The target, a bacterial Dabb family protein: MFVHIFAFKWNDGATAAHIAAAKAAVVAFKDTCPGLVDVFIGENVSANSPGYTTSAAMLFTDRAAYDAYVVHPDHQALLGWLVPLIDPLEIDFEA

The starting binder, a 119-residue nanobody: QVKLEESGGGLVQAGRSLRLSCAASEHTFSSYAMGWFRQAPGKERESVAVISRSGSATSYADSVKGRFTISRDNAKKTLYLQMNSLKPEDTAVYYCAAFEAFAPEPSSWGQGTQVTVSS

A model of the two together, with the target as the first chain:
């Protein structure tokens, strides 16, 4: 199992619609990415990660499935608009 | 553009349940990720729940987790929101929205349906 965890700080240009669109995109990968076992995305409720208001976990069968996701055209389409709106934090590990 | 129409809103007592429906008019309904949003008086519109094109993955706002369930029937071109254990703070106009694949904002919105939860 390869575990990909991320969280976003949203900059001043982000709207509620952008946040919802990011959540919709992340859940949509369940339909388009082979080897994505499960996906979770929601509000970060931790007091110990100030500003990272959206958080997610994506569970891949292996590293190769994660690598395919990284280069997937749908992932690139998401990043094209998302990256300018966020400061991301990523945590990745083999489980 | 997909055309969306919500129904099922109304006045309901706290602790009871309500089911919203969102009917789509286009054959391409199954190509959209979908969401429910709500807007209470004097507040900004907020996301309630989103669902993938197949229905295989969902995400919920913390305020509704465990109480609300988003679902879809692609054959009927219909999106649903089951709202259990309703609270007065759930009072809002509820909107369905459609997301074109990986787009930065919903491409289509319904007109909304009022949900009022009385204590």

The site centres on an alanine-rich helical stretch of the target, from A16 to T32. It also takes in helical residues from D74 to W81 and a strand carrying I41 and E43. The nanobody meets it mainly through its CDR2 and CDR3 loops. Numbering runs sequentially along each chain, without an antibody scheme, and every substitution is in the binder.

All structures and binding effects here are computed, not measured. Each design is built from the best design so far and compared with it.

## Design 1

Problem: S56 hydrogen-bonds to target D31, P104 rests on target W81, and E105 grazes target A17, H18 and A21. What does S56Y+P104H+E105T do?

Solution: Predicted affinity falls sharply, and the binder cannot be placed reliably. Losing the serine's bond or the proline's rigidity could matter, but the effects are inseparable.

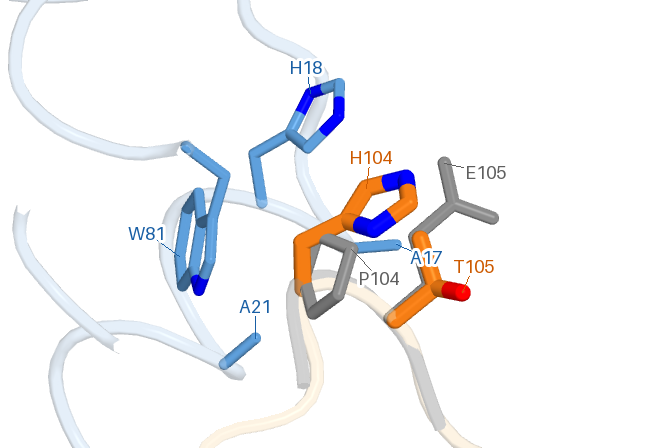
P104H and E105T near target A17, H18, A21 and W81, with old side chains gray, new ones orange and target residues blue. These views use one predicted model apiece and draw its polar contacts as dashes; a bond that most other predictions lack is treated as absent in the text.

## Design 2

Problem: In CDR2, R53 makes a backbone hydrogen bond to target D31, and A57 lies against target V27 and K30. How does R53Y+A57W fare?

Solution: There is a large fall in predicted affinity, with no dependable pose. Tryptophan may be too big for the alanine's space, though neither change is tested alone.

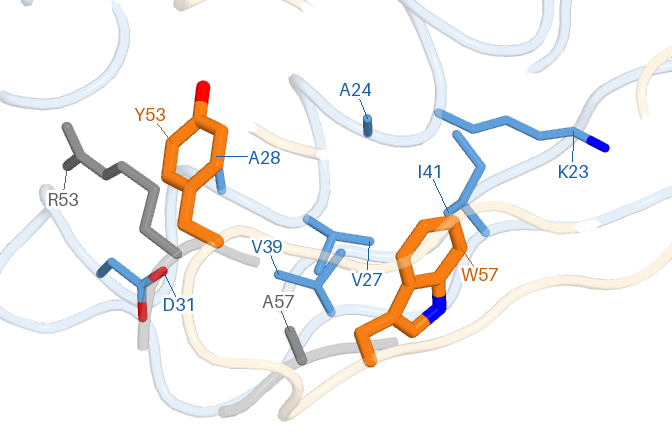
A57W and R53Y with target V27, A28 and D31.

## Design 3

Problem: R53 holds target D31 only through its backbone. What happens with R53F?

Solution: Predicted affinity rises sharply. F53 keeps the backbone bond and settles against target A28, D31 and T32. Its flat ring probably covers this end of the helix better than a flexible, charged arginine. R53F is carried forward.

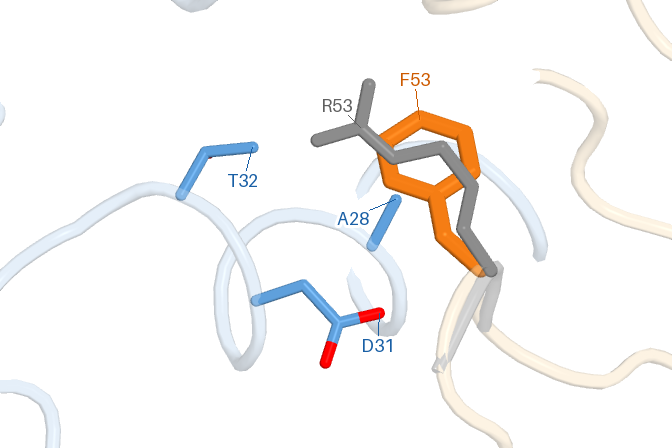
R53F beside target A28, D31 and T32.

## Design 4

Problem: A33 in CDR1 just reaches target A24, while A101 in CDR3 has no lasting contact. What follows from A33I+A101I?

Solution: Predicted affinity falls. I33 meets target A24 and A28, but I101 only brushes target D74. These added contacts do not explain the loss.

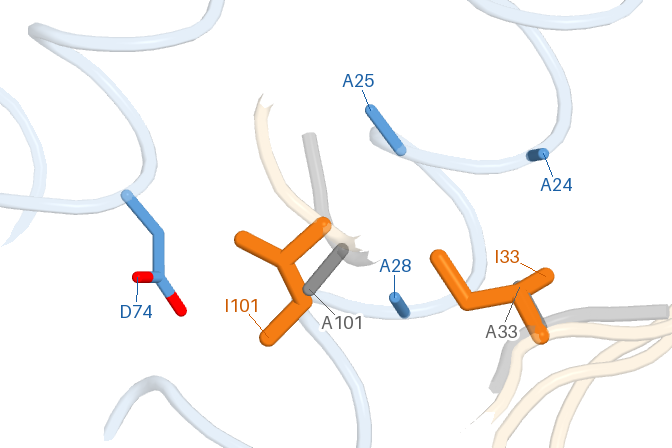
A33I and A101I with target A24, A25, A28 and D74.

## Design 5

Problem: S52 sits against target V27 and hydrogen-bonds to target D31, while A103 skims target A21 and W81. What about S52Y+A103I?

Solution: Predicted affinity falls steeply, leaving the binding position uncertain. A tyrosine may not fit where serine lies so near the helix, although A103I could contribute.

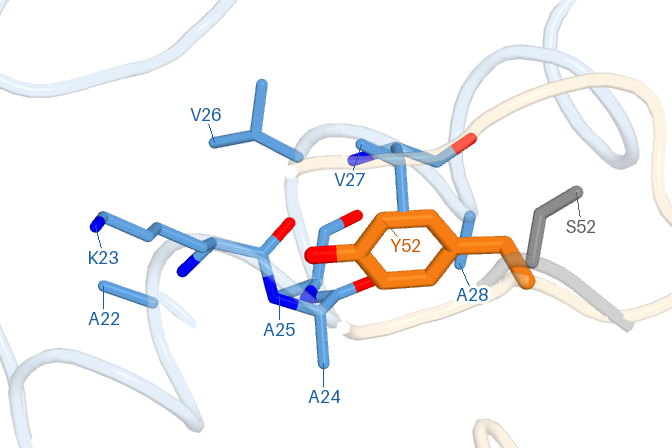
S52Y overlaid on the earlier pose, along target A22 to A28.

## Design 6

Problem: S56 bonds to target D31, and F99 covers target A20, A21 and A24. F102 contacts target A25, A28, F29 and D74, with a backbone bond to W81. How does S56D+F99L+F102Y compare?

Solution: A large fall in predicted affinity comes with no trustworthy pose. Aspartate could repel target D31, and both phenylalanine replacements could disturb nonpolar packing.

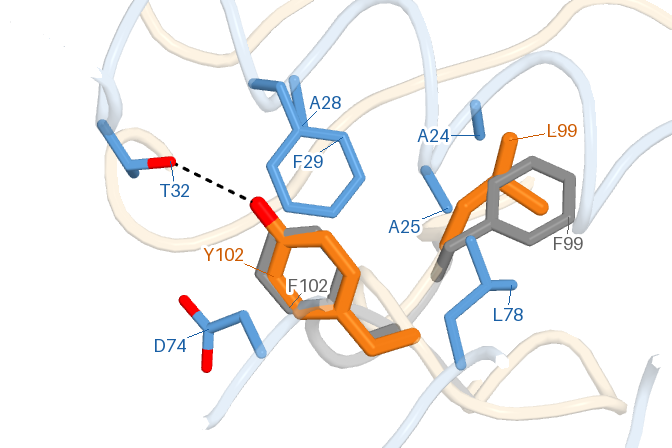
F102Y and F99L with target A24, A25, A28, F29 and D74.

## Design 7

Problem: V50 leans on target K23 and A24, S54 hydrogen-bonds to target D31, and A103 grazes target A21 and W81. What does V50W+S54N+A103W bring?

Solution: Predicted affinity falls sharply, and the binder docks differently. W50 now meets target D67, A68 and V71, W103 brushes target Q76, L79 and V83, and N54 has no stable contact. The added bulk may prevent the original fit.

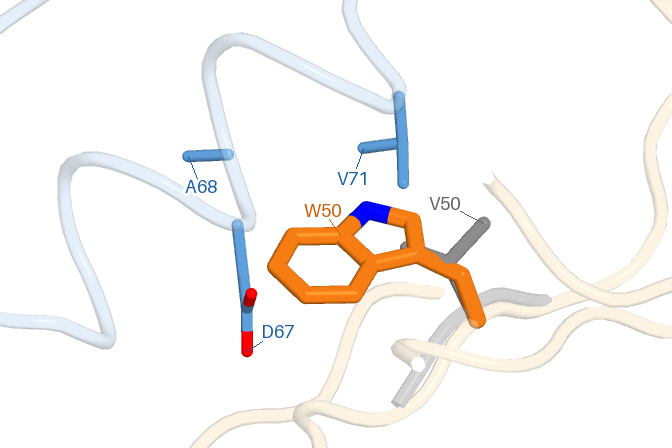
V50W near target D67, A68 and V71, with the old binder overlaid on the new pose.

## Design 8

Problem: F53 covers target A28, D31 and T32, while A103 lightly touches target A21 and W81. Where does F53H+A103D lead?

Solution: Predicted affinity falls. H53 keeps the backbone bond but loses target T32, and D103 stays in light contact. A smaller, more polar ring or a charge beside nonpolar residues could be responsible.

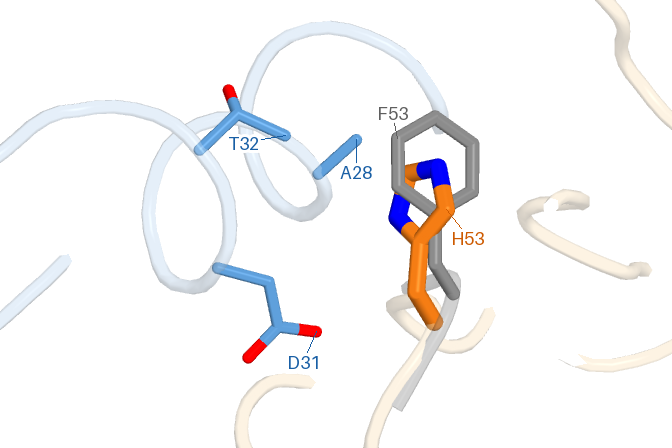
F53H beside target A28, D31 and T32.

## Design 9

Problem: S54 bonds to target D31 through both backbone and side chain. S59 touches target I41 and hydrogen-bonds to its backbone. What does S54L+S59D do?

Solution: Predicted affinity falls a long way. L54 trades its side-chain bond for packing. D59 gains a salt bridge to target K23 but loses the bond to I41, and binder D62 loses its backbone bond to target E43. The bridge seems not to offset a looser hold on the strand.

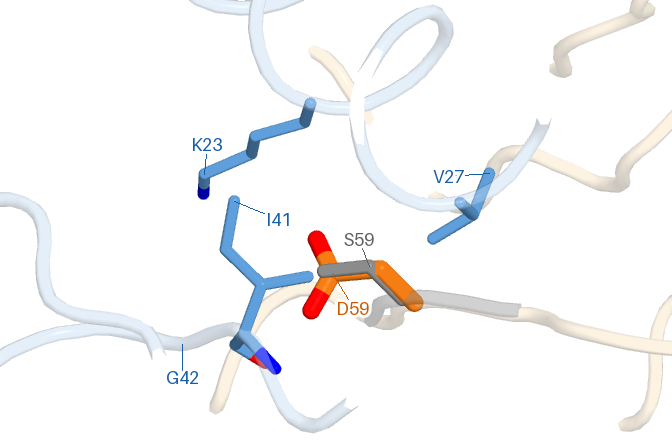
S59D with target K23, V27, I41 and G42.

## Design 10

Problem: F53 covers target A28, D31 and T32, A57 meets target V27 and K30, and F102 spans target A25, A28, F29 and D74. How does F53R+A57G+F102S fare?

Solution: The result is a fall in predicted affinity. R53 retains only its backbone bond, and G57 hardly reaches the helix. S102 shifts to target D74, A77 and L78, bonding to the D74 backbone. Reduced nonpolar coverage of the central helix is a plausible cause.

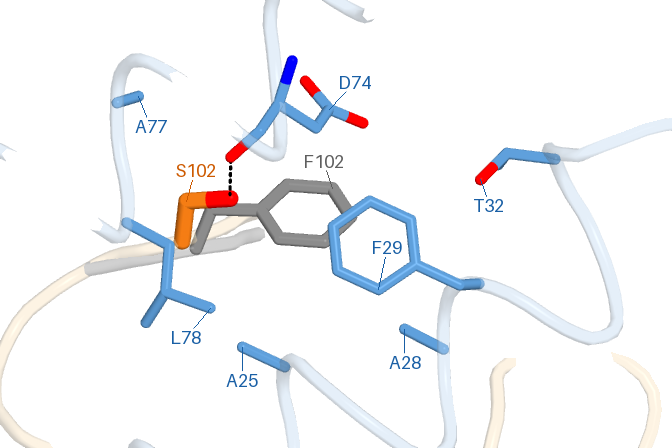
F102S among target A25, A28, F29, D74, A77 and L78.

## Design 11

Problem: I51 grazes target V27, and S54 hydrogen-bonds to target D31. What comes of I51P+S54Y?

Solution: Predicted affinity falls heavily, and no convincing complex emerges. Proline restricts the backbone and lacks an amide hydrogen, so it may distort CDR2. The tyrosine's share is unknown.

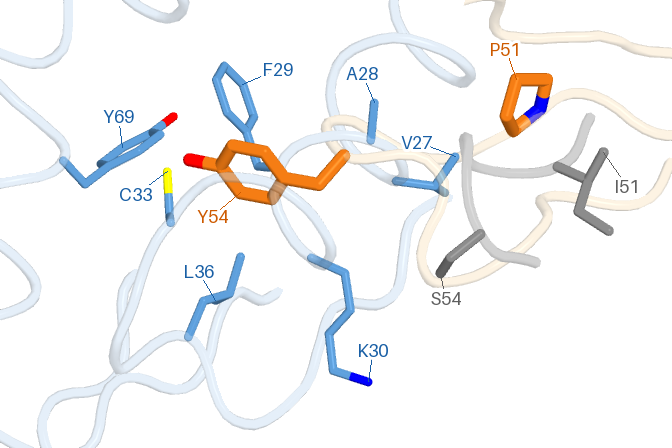
S54Y and I51P overlaid on the earlier pose, near target V27 to K30.

## Design 12

Problem: V50, in CDR2, rests against target K23 and A24. What is the effect of V50A?

Solution: Predicted affinity falls sharply. A50 keeps target A24 but loses K23, and binder S59 loses its bond to target I41. Valine's branches probably fill space that helps seat the binder against both helix and strand.

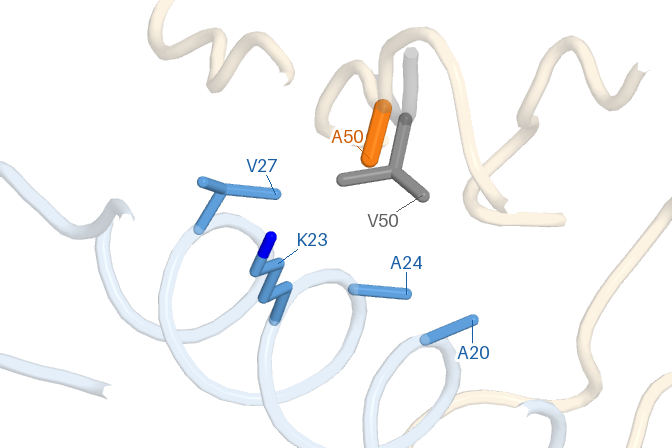
V50A with target A20, K23, A24 and V27.

## Design 13

Problem: A57 lies against target V27 and K30. How does A57I change things?

Solution: The fall in predicted affinity is large, and the pose becomes unreliable. This lone substitution suggests that a branched side chain has too little room here, which also fits the design containing A57W.

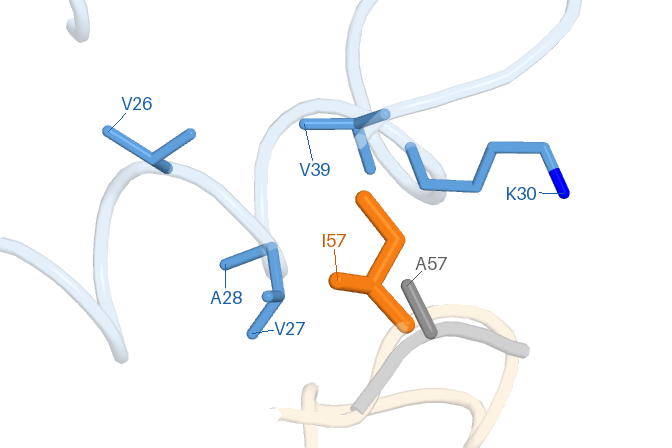
A57I overlaid on the earlier pose, near target V27, K30 and V39.

## Design 14

Problem: F53 contacts target A28, D31 and T32, S59 bonds to target I41, and F99 covers target A20, A21 and A24. What about F53W+S59R+F99L?

Solution: Predicted affinity falls steeply, without a well-defined pose. Separate parts of the interface change together, so no single cause can be assigned.

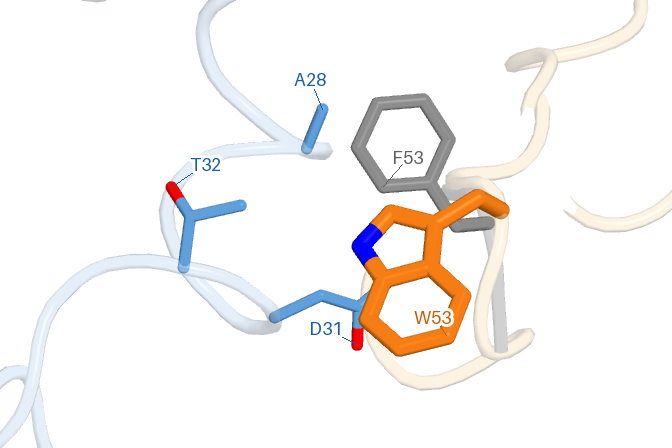
F53W beside target A28, D31 and T32.

## Design 15

Problem: E100 and A101 make no lasting contact. F102 meets target A25, A28, F29 and D74, and its backbone bonds to target W81. What does E100V+A101I+F102A do?

Solution: Predicted affinity rises. I101 now lies against target A25, F29, D74 and L78 and makes a backbone bond to W81. A102 only skims the surface, and V100 stays clear. Binder A103 also gains a backbone bond to target W81, while binder A33 settles onto target A24.

Removing the ring may let I101 into space it could not reach in design 4. All three substitutions are carried forward.

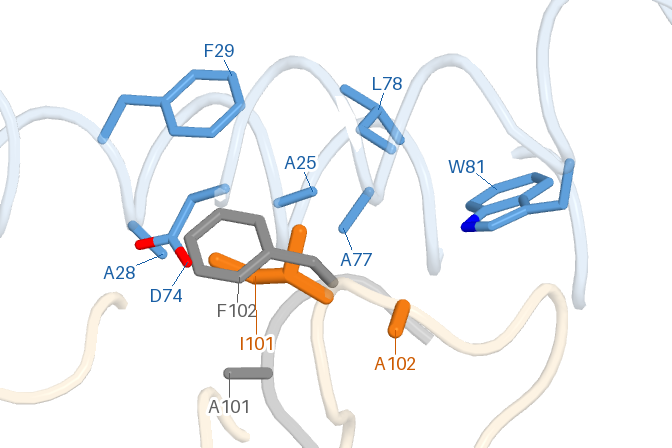
F102A and A101I with target A25, F29, D74, L78 and W81.

## Design 16

Problem: Both the backbone and the hydroxyl of S54 bond to target D31. What happens with S54R?

Solution: Predicted affinity holds about level. R54 keeps the backbone bond and rests against target D31 without forming a salt bridge, so the hydroxyl appears replaceable. The best design so far keeps S54.

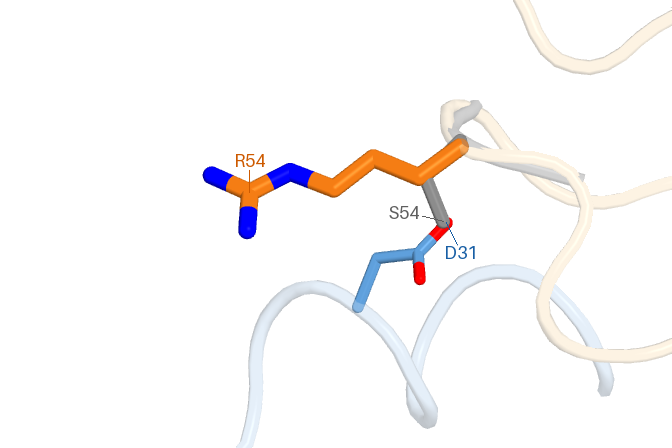
S54R beside target D31.

## Design 17

Problem: F99, in CDR3, lies across target A20, A21 and A24. How does F99I fare?

Solution: Predicted affinity falls sharply. I99 reaches only target A24. Binder I101 trades target F29 for A28, while binder A33 loses its packing and D62 its bond to target E43. A broad ring probably covers these small alanines in a way isoleucine cannot.

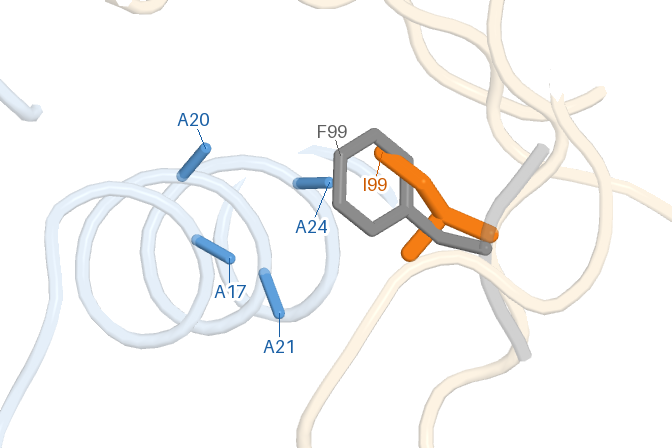
F99I with target A17, A20, A21 and A24.

## Design 18

Problem: F53 covers target A28, D31 and T32, and S56 hydrogen-bonds to that same aspartate. What follows from F53S+S56Q?

Solution: A steep fall in predicted affinity results. S53 adds a hydrogen bond to target D31 but gives up the ring's packing, and Q56 merely brushes target K30. Binder A33 and I101 also lose contacts. The new bond apparently cannot repay these losses.

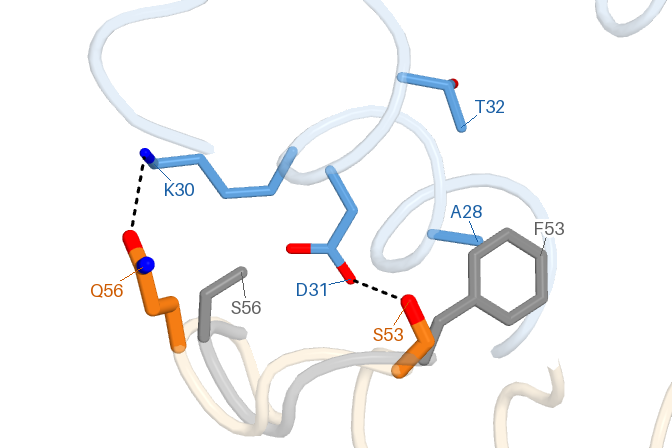
F53S and S56Q with target A28, K30, D31 and T32.

## Design 19

Problem: A33 now rests on target A24, while S107 in CDR3 has no stable contact. What does A33I+S107V do?

Solution: Predicted affinity rises. I33 spans target A24 and A28, binder I101 also gains A28, and V107 stays off the interface. Fuller helix coverage is the likely reason, though V107 could act indirectly. Both substitutions are kept.

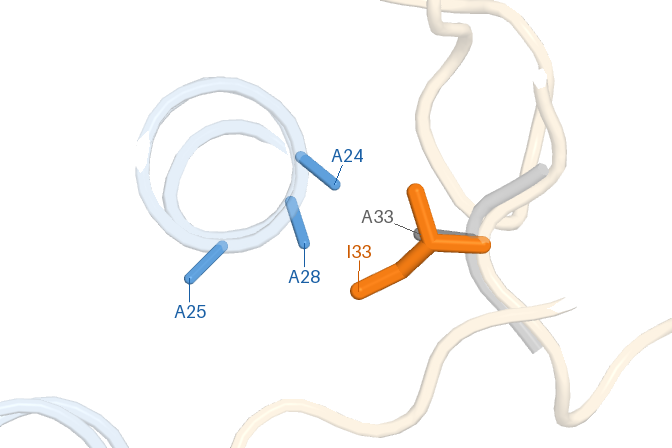
A33I with target A24, A25 and A28.

## What this target wants

Design 19 is the overall best, with predicted affinity far above the start. It carries A33I+R53F+E100V+A101I+F102A+S107V.

Its sequence: QVKLEESGGGLVQAGRSLRLSCAASEHTFSSYIMGWFRQAPGKERESVAVISFSGSATSYADSVKGRFTISRDNAKKTLYLQMNSLKPEDTAVYYCAAFVIAAPEPVSWGQGTQVTVSS

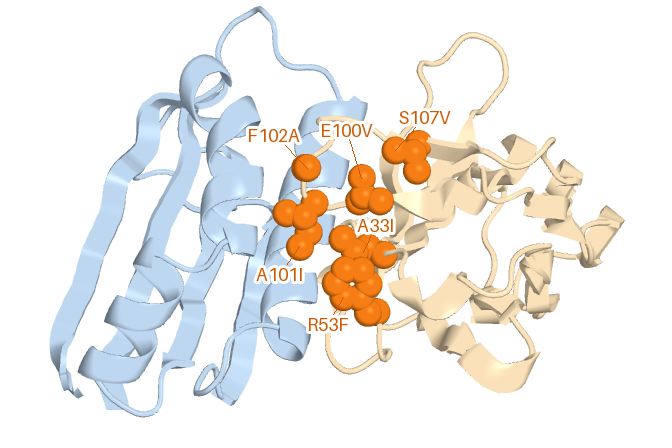
The final complex, with the target pale blue, the binder pale orange and side chains that differ from the start as orange spheres.

The predictions favor closely fitted nonpolar side chains along the target's alanine-rich helix. Single substitutions support phenylalanine at binder positions 53 and 99 and valine at 50. Isoleucines at 33 and 101 depend on context: together they lower predicted affinity while F102 is present, yet both belong to the best design, where A102 seems to leave room for I101 between the target's helices.

The favored polar contacts come from small residues and the backbone. Binder S52 and S56 bond to target D31, S59 bonds to the backbone of target I41, and the CDR3 backbone bonds to target W81. Binder position 54 accepts either serine or arginine.

The predictions argue against enlarging binder A57, trimming V50 or giving up the rings at 53 and 99. Less directly, combined substitutions warn against bulk at 50 and 52, proline at 51, and replacing the serines at 56 and 59.